# Minibinder variants against a carboxypeptidase regulatory-like domain-containing protein

Target, carboxypeptidase regulatory-like domain-containing protein: MKLWQHMMGVAVLVGVSLPVWAAQGHSQEAEILRQGVSATQQLRGAPVRYRLPIEEEGMIVVSSEHLASDSSQSMSIEGRLYSPAGQLVASDADNNGHFLLEEPVTPGNYELEVRGSVLGSANENSGRYSLHVGFE

Starting binder: HDTLEELIAKYQAAYKEFKRQLIELYENSGGWSFEEPFKEFNKIVKKFKKELYDLKWKIHALQ

Predicted complex (target, then binder):
């Protein structure tokens, strides 16, 4: 049973708002994600937030790629996508570093929150990932 | 004939296959320079877009 099935057509209801995360302090750490592949990211002890500006109606896809190519290290990673109104509209967690979010969206500033952890005394590559952002 | 439960099952199957293909892409590309993983990512996204989008809207309409 997926909690996901409580989708309510949020993309239709949350066309415009000034998200709370745009308040002071948060904008200093919020990287803007655009269509394409992000710069290399590193898991931290706290969630990392990203802005996803959407200009047209469509489907956004966000997935993570664990960048430790030969690592036996495990990465637990979770992505959460919030609408401009601050409602959680999609989430996925993966124990192998590859979350996948896909969501119908309307114009507005969405927010992605990424969190996770790496087990073991890992090298620098253990917590590294990139985000792939597609829009159709 | 499509009940809410049937639509949810179809969505879950499509999502699972979409994720499987993306993971396969990531595991096979390894960041090598002779492949453009993002171009392949976009091809997979386009392959699943219509089905996922249509199913989500149908599920929403029944809730």
């Amino acid at each position: 049973m997926k909690l996901w099935q409580h989708m309510m057509g949020v993309a239709v209801l949350v066309g415009v708002s000034l998200p709370v995360w745009a308040a002071q302090g948060h904008s200093q750490e919020a990287e803007i994600l655009r269509q394409g592949v992000s710069a290399t990211q590193q898991l931290r002890g706290a969630p990392v937030r990203y802005r996803l500006p959407i200009e047209e109606e469509g489907m956004i896809v966000v997935s993570s790629e664990h960048l430790a190519s030969d690592s036996s290290q495990s990465m637990s990673i979770e992505g959460r996508l919030y609408s401009p109104a601050g409602q959680l509209v999609a989430s996925d967690a993966d124990n192998n570093g590859h979350f996948l979010l896909e969501e119908p969206v309307t114009p507005g500033n969405y927010e992605l929150e990424v969190r996770g952890s790496v087990l073991g005394s890992a090298n620098e590559n253990s917590g590294r990932y990139s985000l792939h952002v597609g829009f159709e | 004939h499509d009940t809410l439960e049937e639509l949810i099952a179809k969505y879950q199957a499509a999502y699972k296959e979409f994720k499987r293909q993306l993971i396969e892409l990531y595991e096979n590309s390894g960041g090598w320079s002779f492949e453009e993983p993002f171009k392949e990512f976009n091809k997979i996204v386009k392959k699943f877009k219509k089905e996922l989008y249509d199913l989500k809207w149908k599920i929403h309409a029944l809730q």

All structures and binding outcomes here are computed, and none has been tested by experiment.

1. Binder K49, in helix 2, rests against target M59 and E136. Can a candidate with K to A at position 49 out-bind the reference (the best design so far, here the starting binder)? Result: Yes, it is predicted to, by a large margin, and it becomes the reference. A49 still touches target E136, while binder Y53 takes over the contact with M59. The lysine may have hindered that packing of ring against methionine.

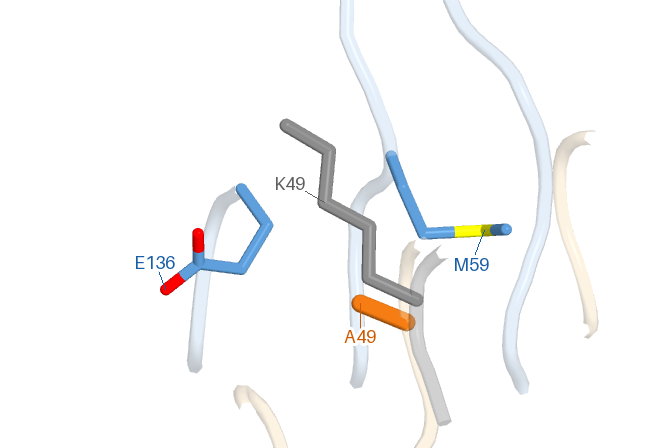
K to A at position 49 beside target M59 and E136, with the old side chain gray, the new one orange and target residues blue. Throughout, dashed lines are the polar contacts of just the one model drawn; the discussion ignores those that don't recur across predictions.

2. In helix 1, binder Y15 hydrogen-bonds to target D92 and the L100 backbone and touches L100 and E102. Binder K19 forms salt bridges with target D92 and D94 and also touches L100. Consider Y to F at position 15 with K to L at position 19. Does the pair raise, lower or preserve binding? Result: It lowers predicted binding sharply, and the reference stays. The candidate cannot be placed reliably on the target. Losing both hydroxyl and charge probably removes a polar anchor, though their shares cannot be separated.

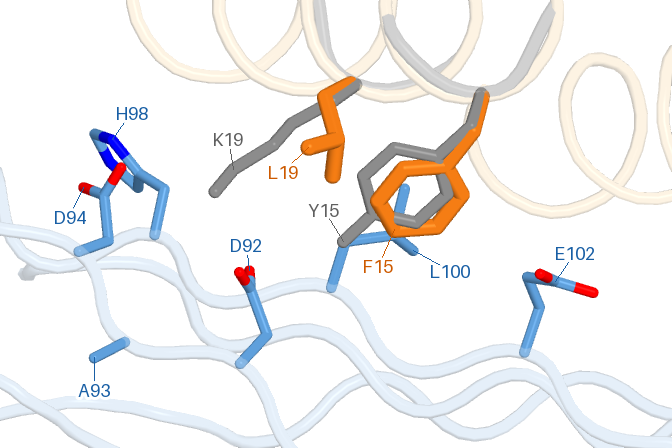
Y to F at position 15 and K to L at position 19, overlaid on the reference pose near target D92, D94, L100 and E102.

3. Another candidate carries only Y to I at position 15, replacing the tyrosine that hydrogen-bonds to target D92 and the L100 backbone. Would it bind better or worse than the reference? Result: Worse; predicted binding drops, and Y15 stays. I15 touches only target E102, and binder Y26 loses its packing against target S63. Isoleucine is shorter and has no hydroxyl, so the missing hydrogen bonds and L100 contact are the likely cost.

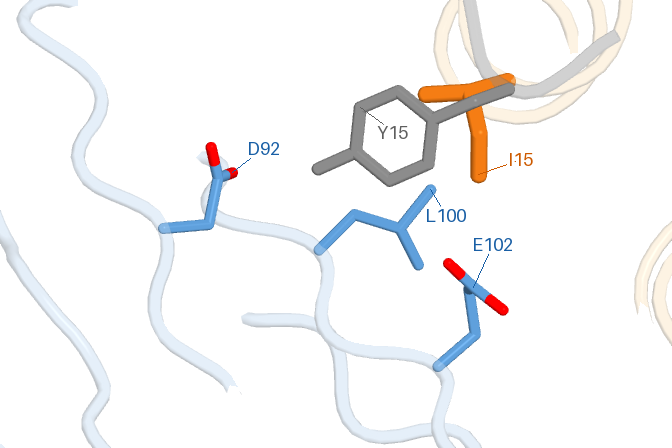
Y to I at position 15, with target D92, L100 and E102.

4. Binder F41, in helix 2, lies against the target strand bearing H132, V133 and G134. How should a candidate with F to I at position 41 rank against the reference? Result: Far below it in predicted binding, so F41 stays. No dependable bound arrangement emerges. A flat ring may cover this strand in a way that a branched side chain cannot.

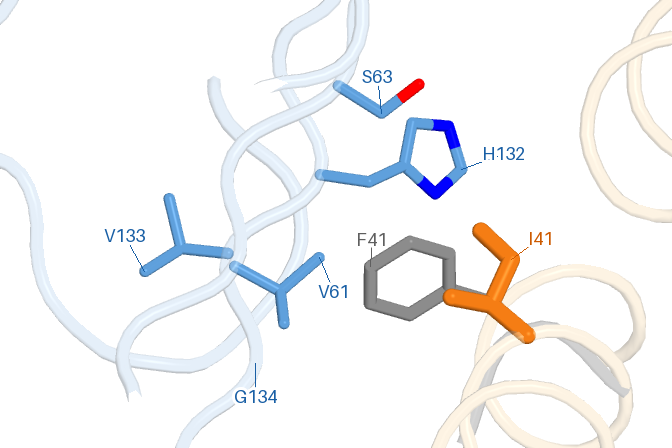
F to I at position 41, overlaid on the reference pose near target H132, V133 and G134.

5. Binder V45, in helix 2, touches target V61. Is the interaction likely to be reinforced by V to M at position 45? Result: No, it is likely left as is, and the reference is unchanged. M45 keeps V61 and reaches target G134 and E136, but binder F41 loses target V133 and G134. The gains and losses plausibly cancel.

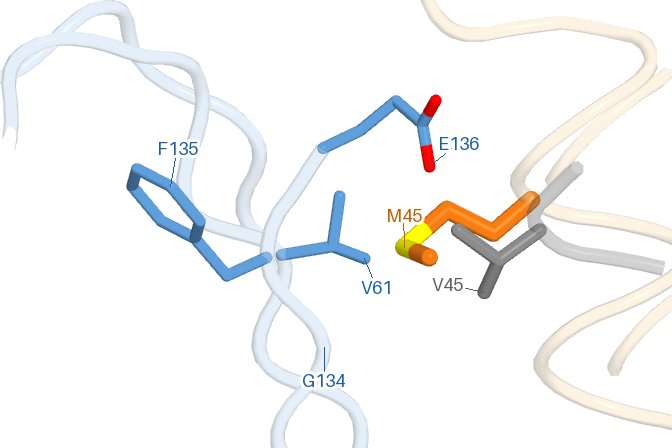
V to M at position 45, with target V61, G134 and E136.

6. Binder Y26, in helix 1, hydrogen-bonds to target S63 and nestles against S63, E65, H98 and H132. Binder A49 touches target E136. What is the expected outcome of Y to S at position 26 with A to N at position 49? Result: Probably greatly diminished binding, and neither substitution is kept. The candidate's placement is uncertain. Serine seems too small to fill the tyrosine's site, but the asparagine could also contribute.

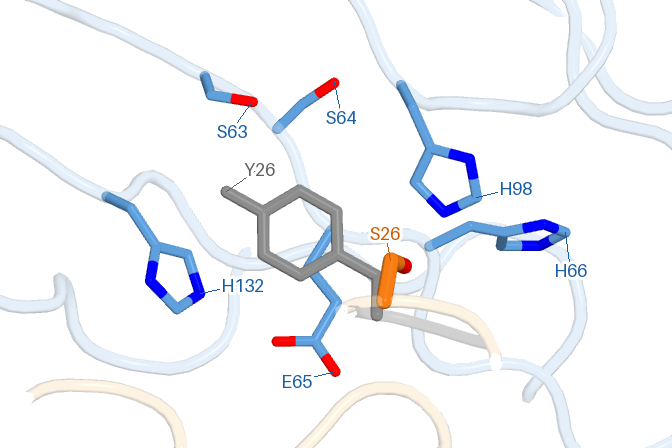
Y to S at position 26, overlaid on the reference pose near target S63, E65, H98 and H132.

7. Binder F41 covers target H132, V133 and G134, while binder H60, near the end of helix 2, only grazes target W4. Can a candidate with F to L at position 41 and H to F at position 60 out-bind the reference? Result: No, it is predicted to fall far short and is set aside. Its modeled position is too uncertain to assign contacts. Candidate 4 makes loss of the ring at position 41 the likelier cause, although neither substitution is isolated here.

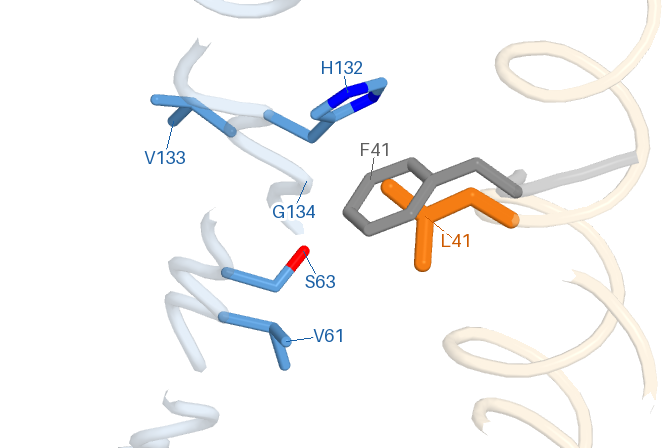
F to L at position 41, with target V61, H132, V133 and G134.

8. Binder E27, in helix 1, makes no lasting contact with the target. Consider E to R at position 27. Does it raise, lower or preserve binding? Result: It preserves predicted binding, and the reference stays. R27 finds no stable partner either, which probably explains why reversing the charge matters so little.

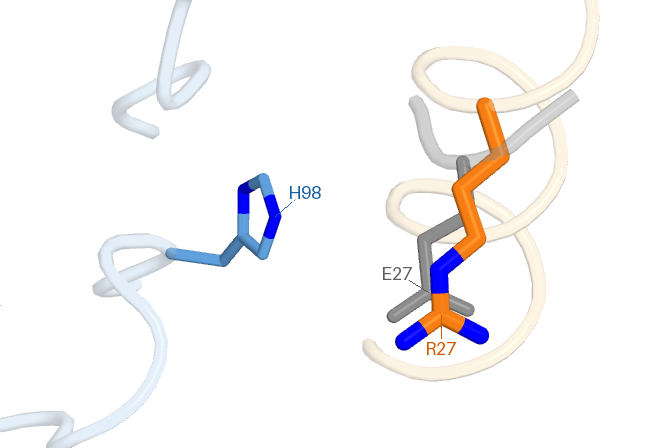
E to R at position 27, with target H98.

9. Binder P37, in helix 2, has no consistent partner on the target. Would a candidate with P to K at position 37 bind better or worse than the reference? Result: Better; predicted binding improves, and this becomes the reference. K37 forms a salt bridge with target E65 and leans on H132, although packing is lost between binder Y26 and target S63, and between binder F41 and target G134. The new charge pair likely outweighs those losses, and removing proline may also steady the helix.

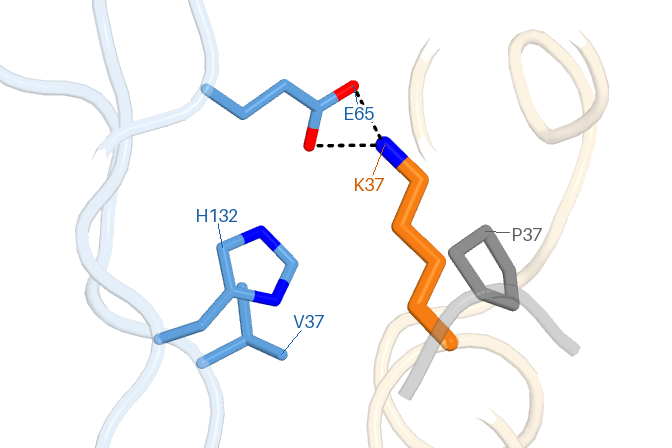
P to K at position 37, with target V37, E65 and H132.

10. Binder F41 now touches target H132 and V133. How should a candidate with F to H at position 41 rank against the reference? Result: Far below it in predicted binding, so F41 remains. H41 keeps target H132 and hydrogen-bonds to S63, but loses V133. Together with the isoleucine and leucine candidates, this suggests that the site needs a side chain that is both aromatic and nonpolar.

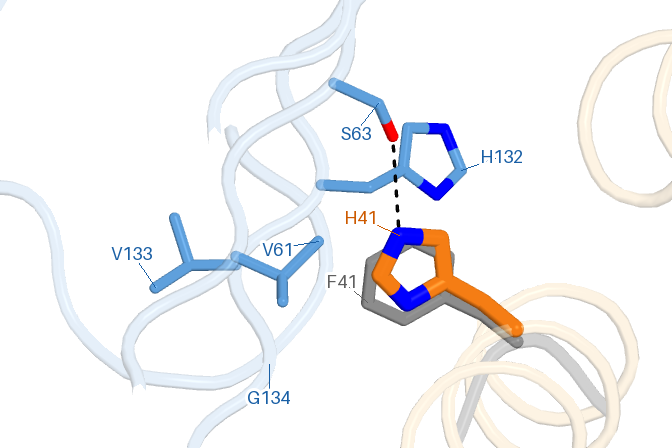
F to H at position 41, with target S63, H132 and V133.

11. Binder A49 sits against target E136. Can a candidate with A to Y at position 49 out-bind the reference? Result: No, it is predicted to tie, and A49 stays. Y49 touches the same glutamate and gains no other partner. Since a bulky ring is tolerated, the result for candidate 1 probably reflects removing lysine in particular more than a need for small size.

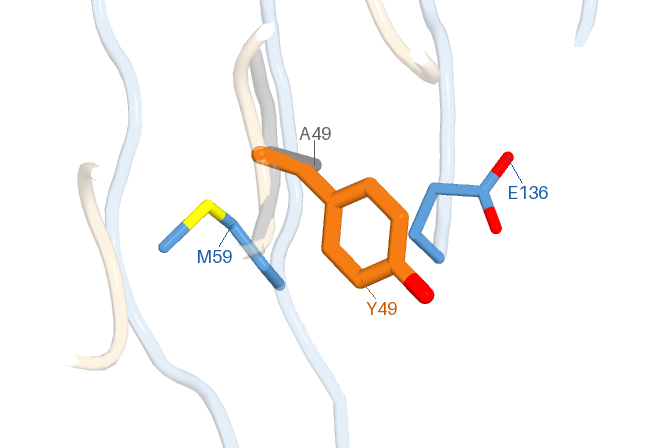
A to Y at position 49, with target M59 and E136.

12. At opposite ends of helix 2, binder F34 touches target V37 and binder H60 has no persistent contact. What is the expected outcome of F to K at position 34 with H to R at position 60? Result: Probably improved binding, and both substitutions enter the reference. K34 still touches target V37 and R60 forms a salt bridge with target E103, while binder Y15 loses its contact with target E102. The salt bridge is a plausible cause, but the pair does not isolate it.

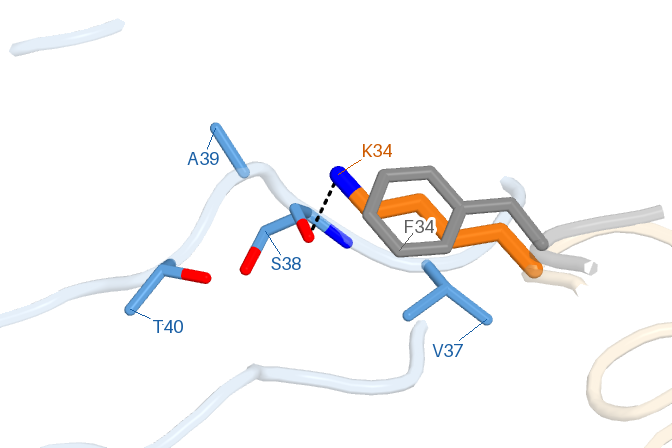
F to K at position 34, with target V37, S38, A39 and T40.

13. Binder K34 touches target V37, and binder K46, also in helix 2, touches target E136. Can a candidate with K to D at position 34 and K to R at position 46 out-bind the reference? Result: No, the prediction is a tie, and neither is kept. Both new residues retain the old partners. Arginine conserves the charge at position 46, and the contact with valine probably does not depend on charge.

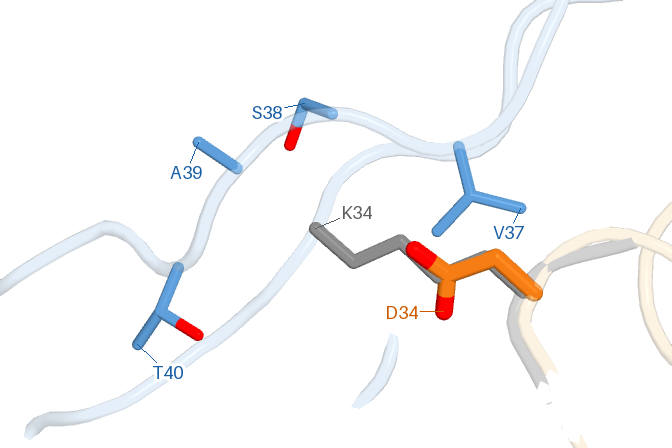
K to D at position 34, with target V37, S38, A39 and T40.

14. Binder N42, in helix 2, just brushes target E136. Consider N to K at position 42. Does it raise, lower or preserve binding? Result: It lowers predicted binding greatly, and N42 stays. K42 holds no steady contact, and the binder shifts on the target. The contacts do not explain so large a loss.

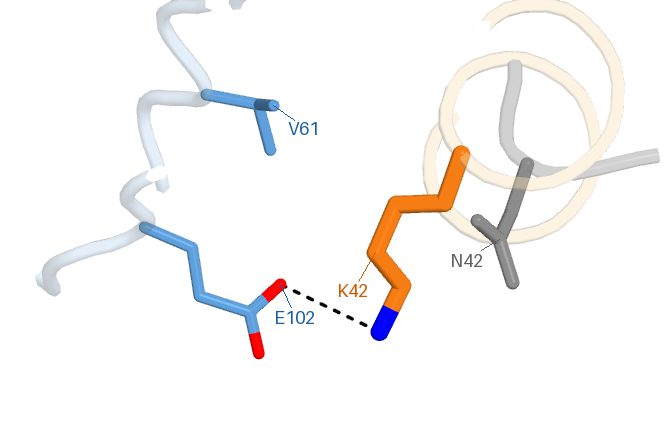
N to K at position 42, with the earlier binder overlaid on the candidate's pose near target V61 and E102.

15. Binder K34 rests on the target loop at V37. Would a candidate with only K to D at position 34 bind better or worse than the reference? Result: Neither; predicted binding is about the same, and K34 stays. D34 keeps the V37 contact, so charge seems unimportant here. By comparison, the arginine in candidate 13 also appears to have little effect.

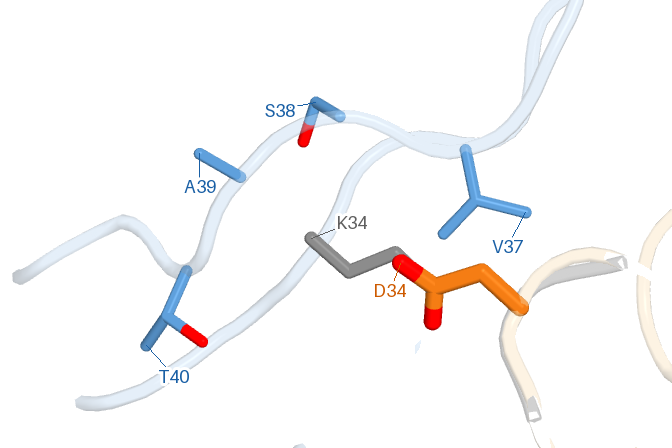
K to D at position 34, beside target V37 through T40.

16. In helix 1, binder Q12 has no regular contact with the target, and binder I23 touches target H98. How should a candidate with Q to E at position 12 and I to V at position 23 rank against the reference? Result: Level with it in predicted binding, and neither is carried forward. E12 gains no partner, and V23 still reaches target H98, so the smaller side chain apparently suffices.

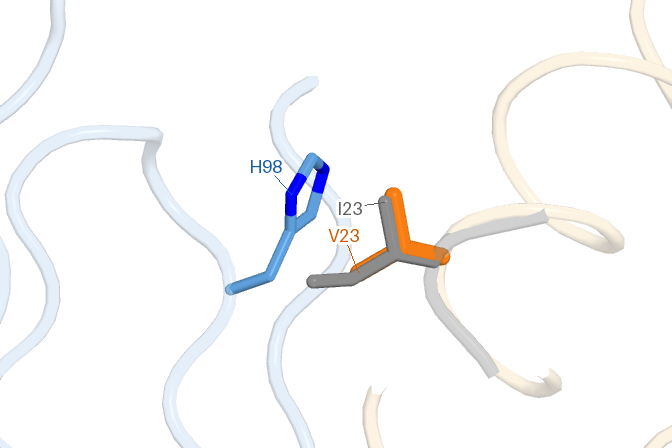
I to V at position 23, with target H98.

17. Binder K34 lies against target V37. Is the interaction likely to be reinforced by K to L at position 34? Result: No, it is likely left as is, and the reference stands. L34 makes the same contact. Positive, negative and nonpolar residues thus fare alike here, which points toward binder R60 as the source of the gain in candidate 12, although removing F34 could also have helped.

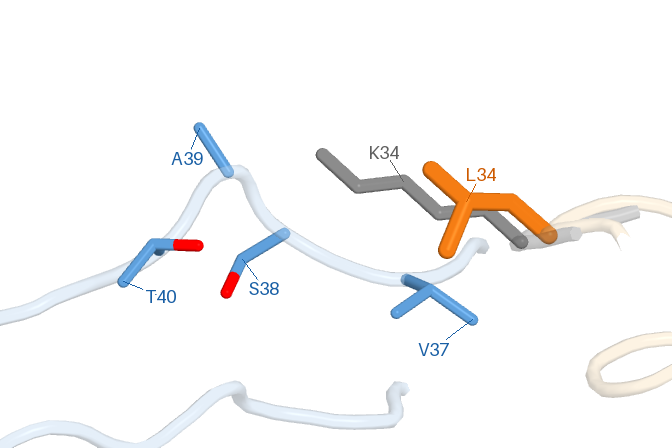
K to L at position 34, with target V37, S38, A39 and T40.

The best design overall is candidate 12, which carries F to K at position 34, P to K at position 37, K to A at position 49 and H to R at position 60. It is predicted to bind far better than the starting binder, and its interface is modeled with confidence.

Final binder: HDTLEELIAKYQAAYKEFKRQLIELYENSGGWSKEEKFKEFNKIVKKFAKELYDLKWKIRALQ

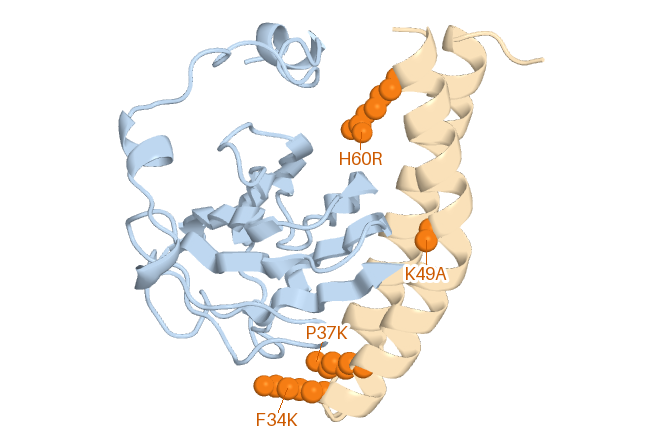
The whole final complex, with the target pale blue, the binder pale orange and the side chains that differ from the start as orange spheres.

Against this target, the predictions favor two helices that lay aromatic and nonpolar side chains across the strands. The clearest preference is for phenylalanine at binder position 41, against target H132 and V133. Tyrosine is favored at position 15, where it hydrogen-bonds to target D92 and the L100 backbone. Binder K19 and Y26 also look worth keeping, though each is changed only as part of a pair. Binder F18, L22, F38 and Y53 supply further packing, and Y11 and K56 bond to target E102, but none of these is varied.

The predictions also favor positive side chains placed where they can pair with the target's acidic residues: binder K19 with target D92 and D94, K37 with target E65, and probably R60 with target E103. Positive charge is not helpful everywhere, since lysine is disfavored at binder positions 42 and 49, and either alanine or tyrosine serves better at 49. Other substitutions to avoid are aliphatic residues or histidine at position 41 and those that remove the polar contacts at positions 15 and 19. Binder positions 12, 23, 27, 34, 45 and 46 tolerate the substitutions tried, with no predicted gain in binding.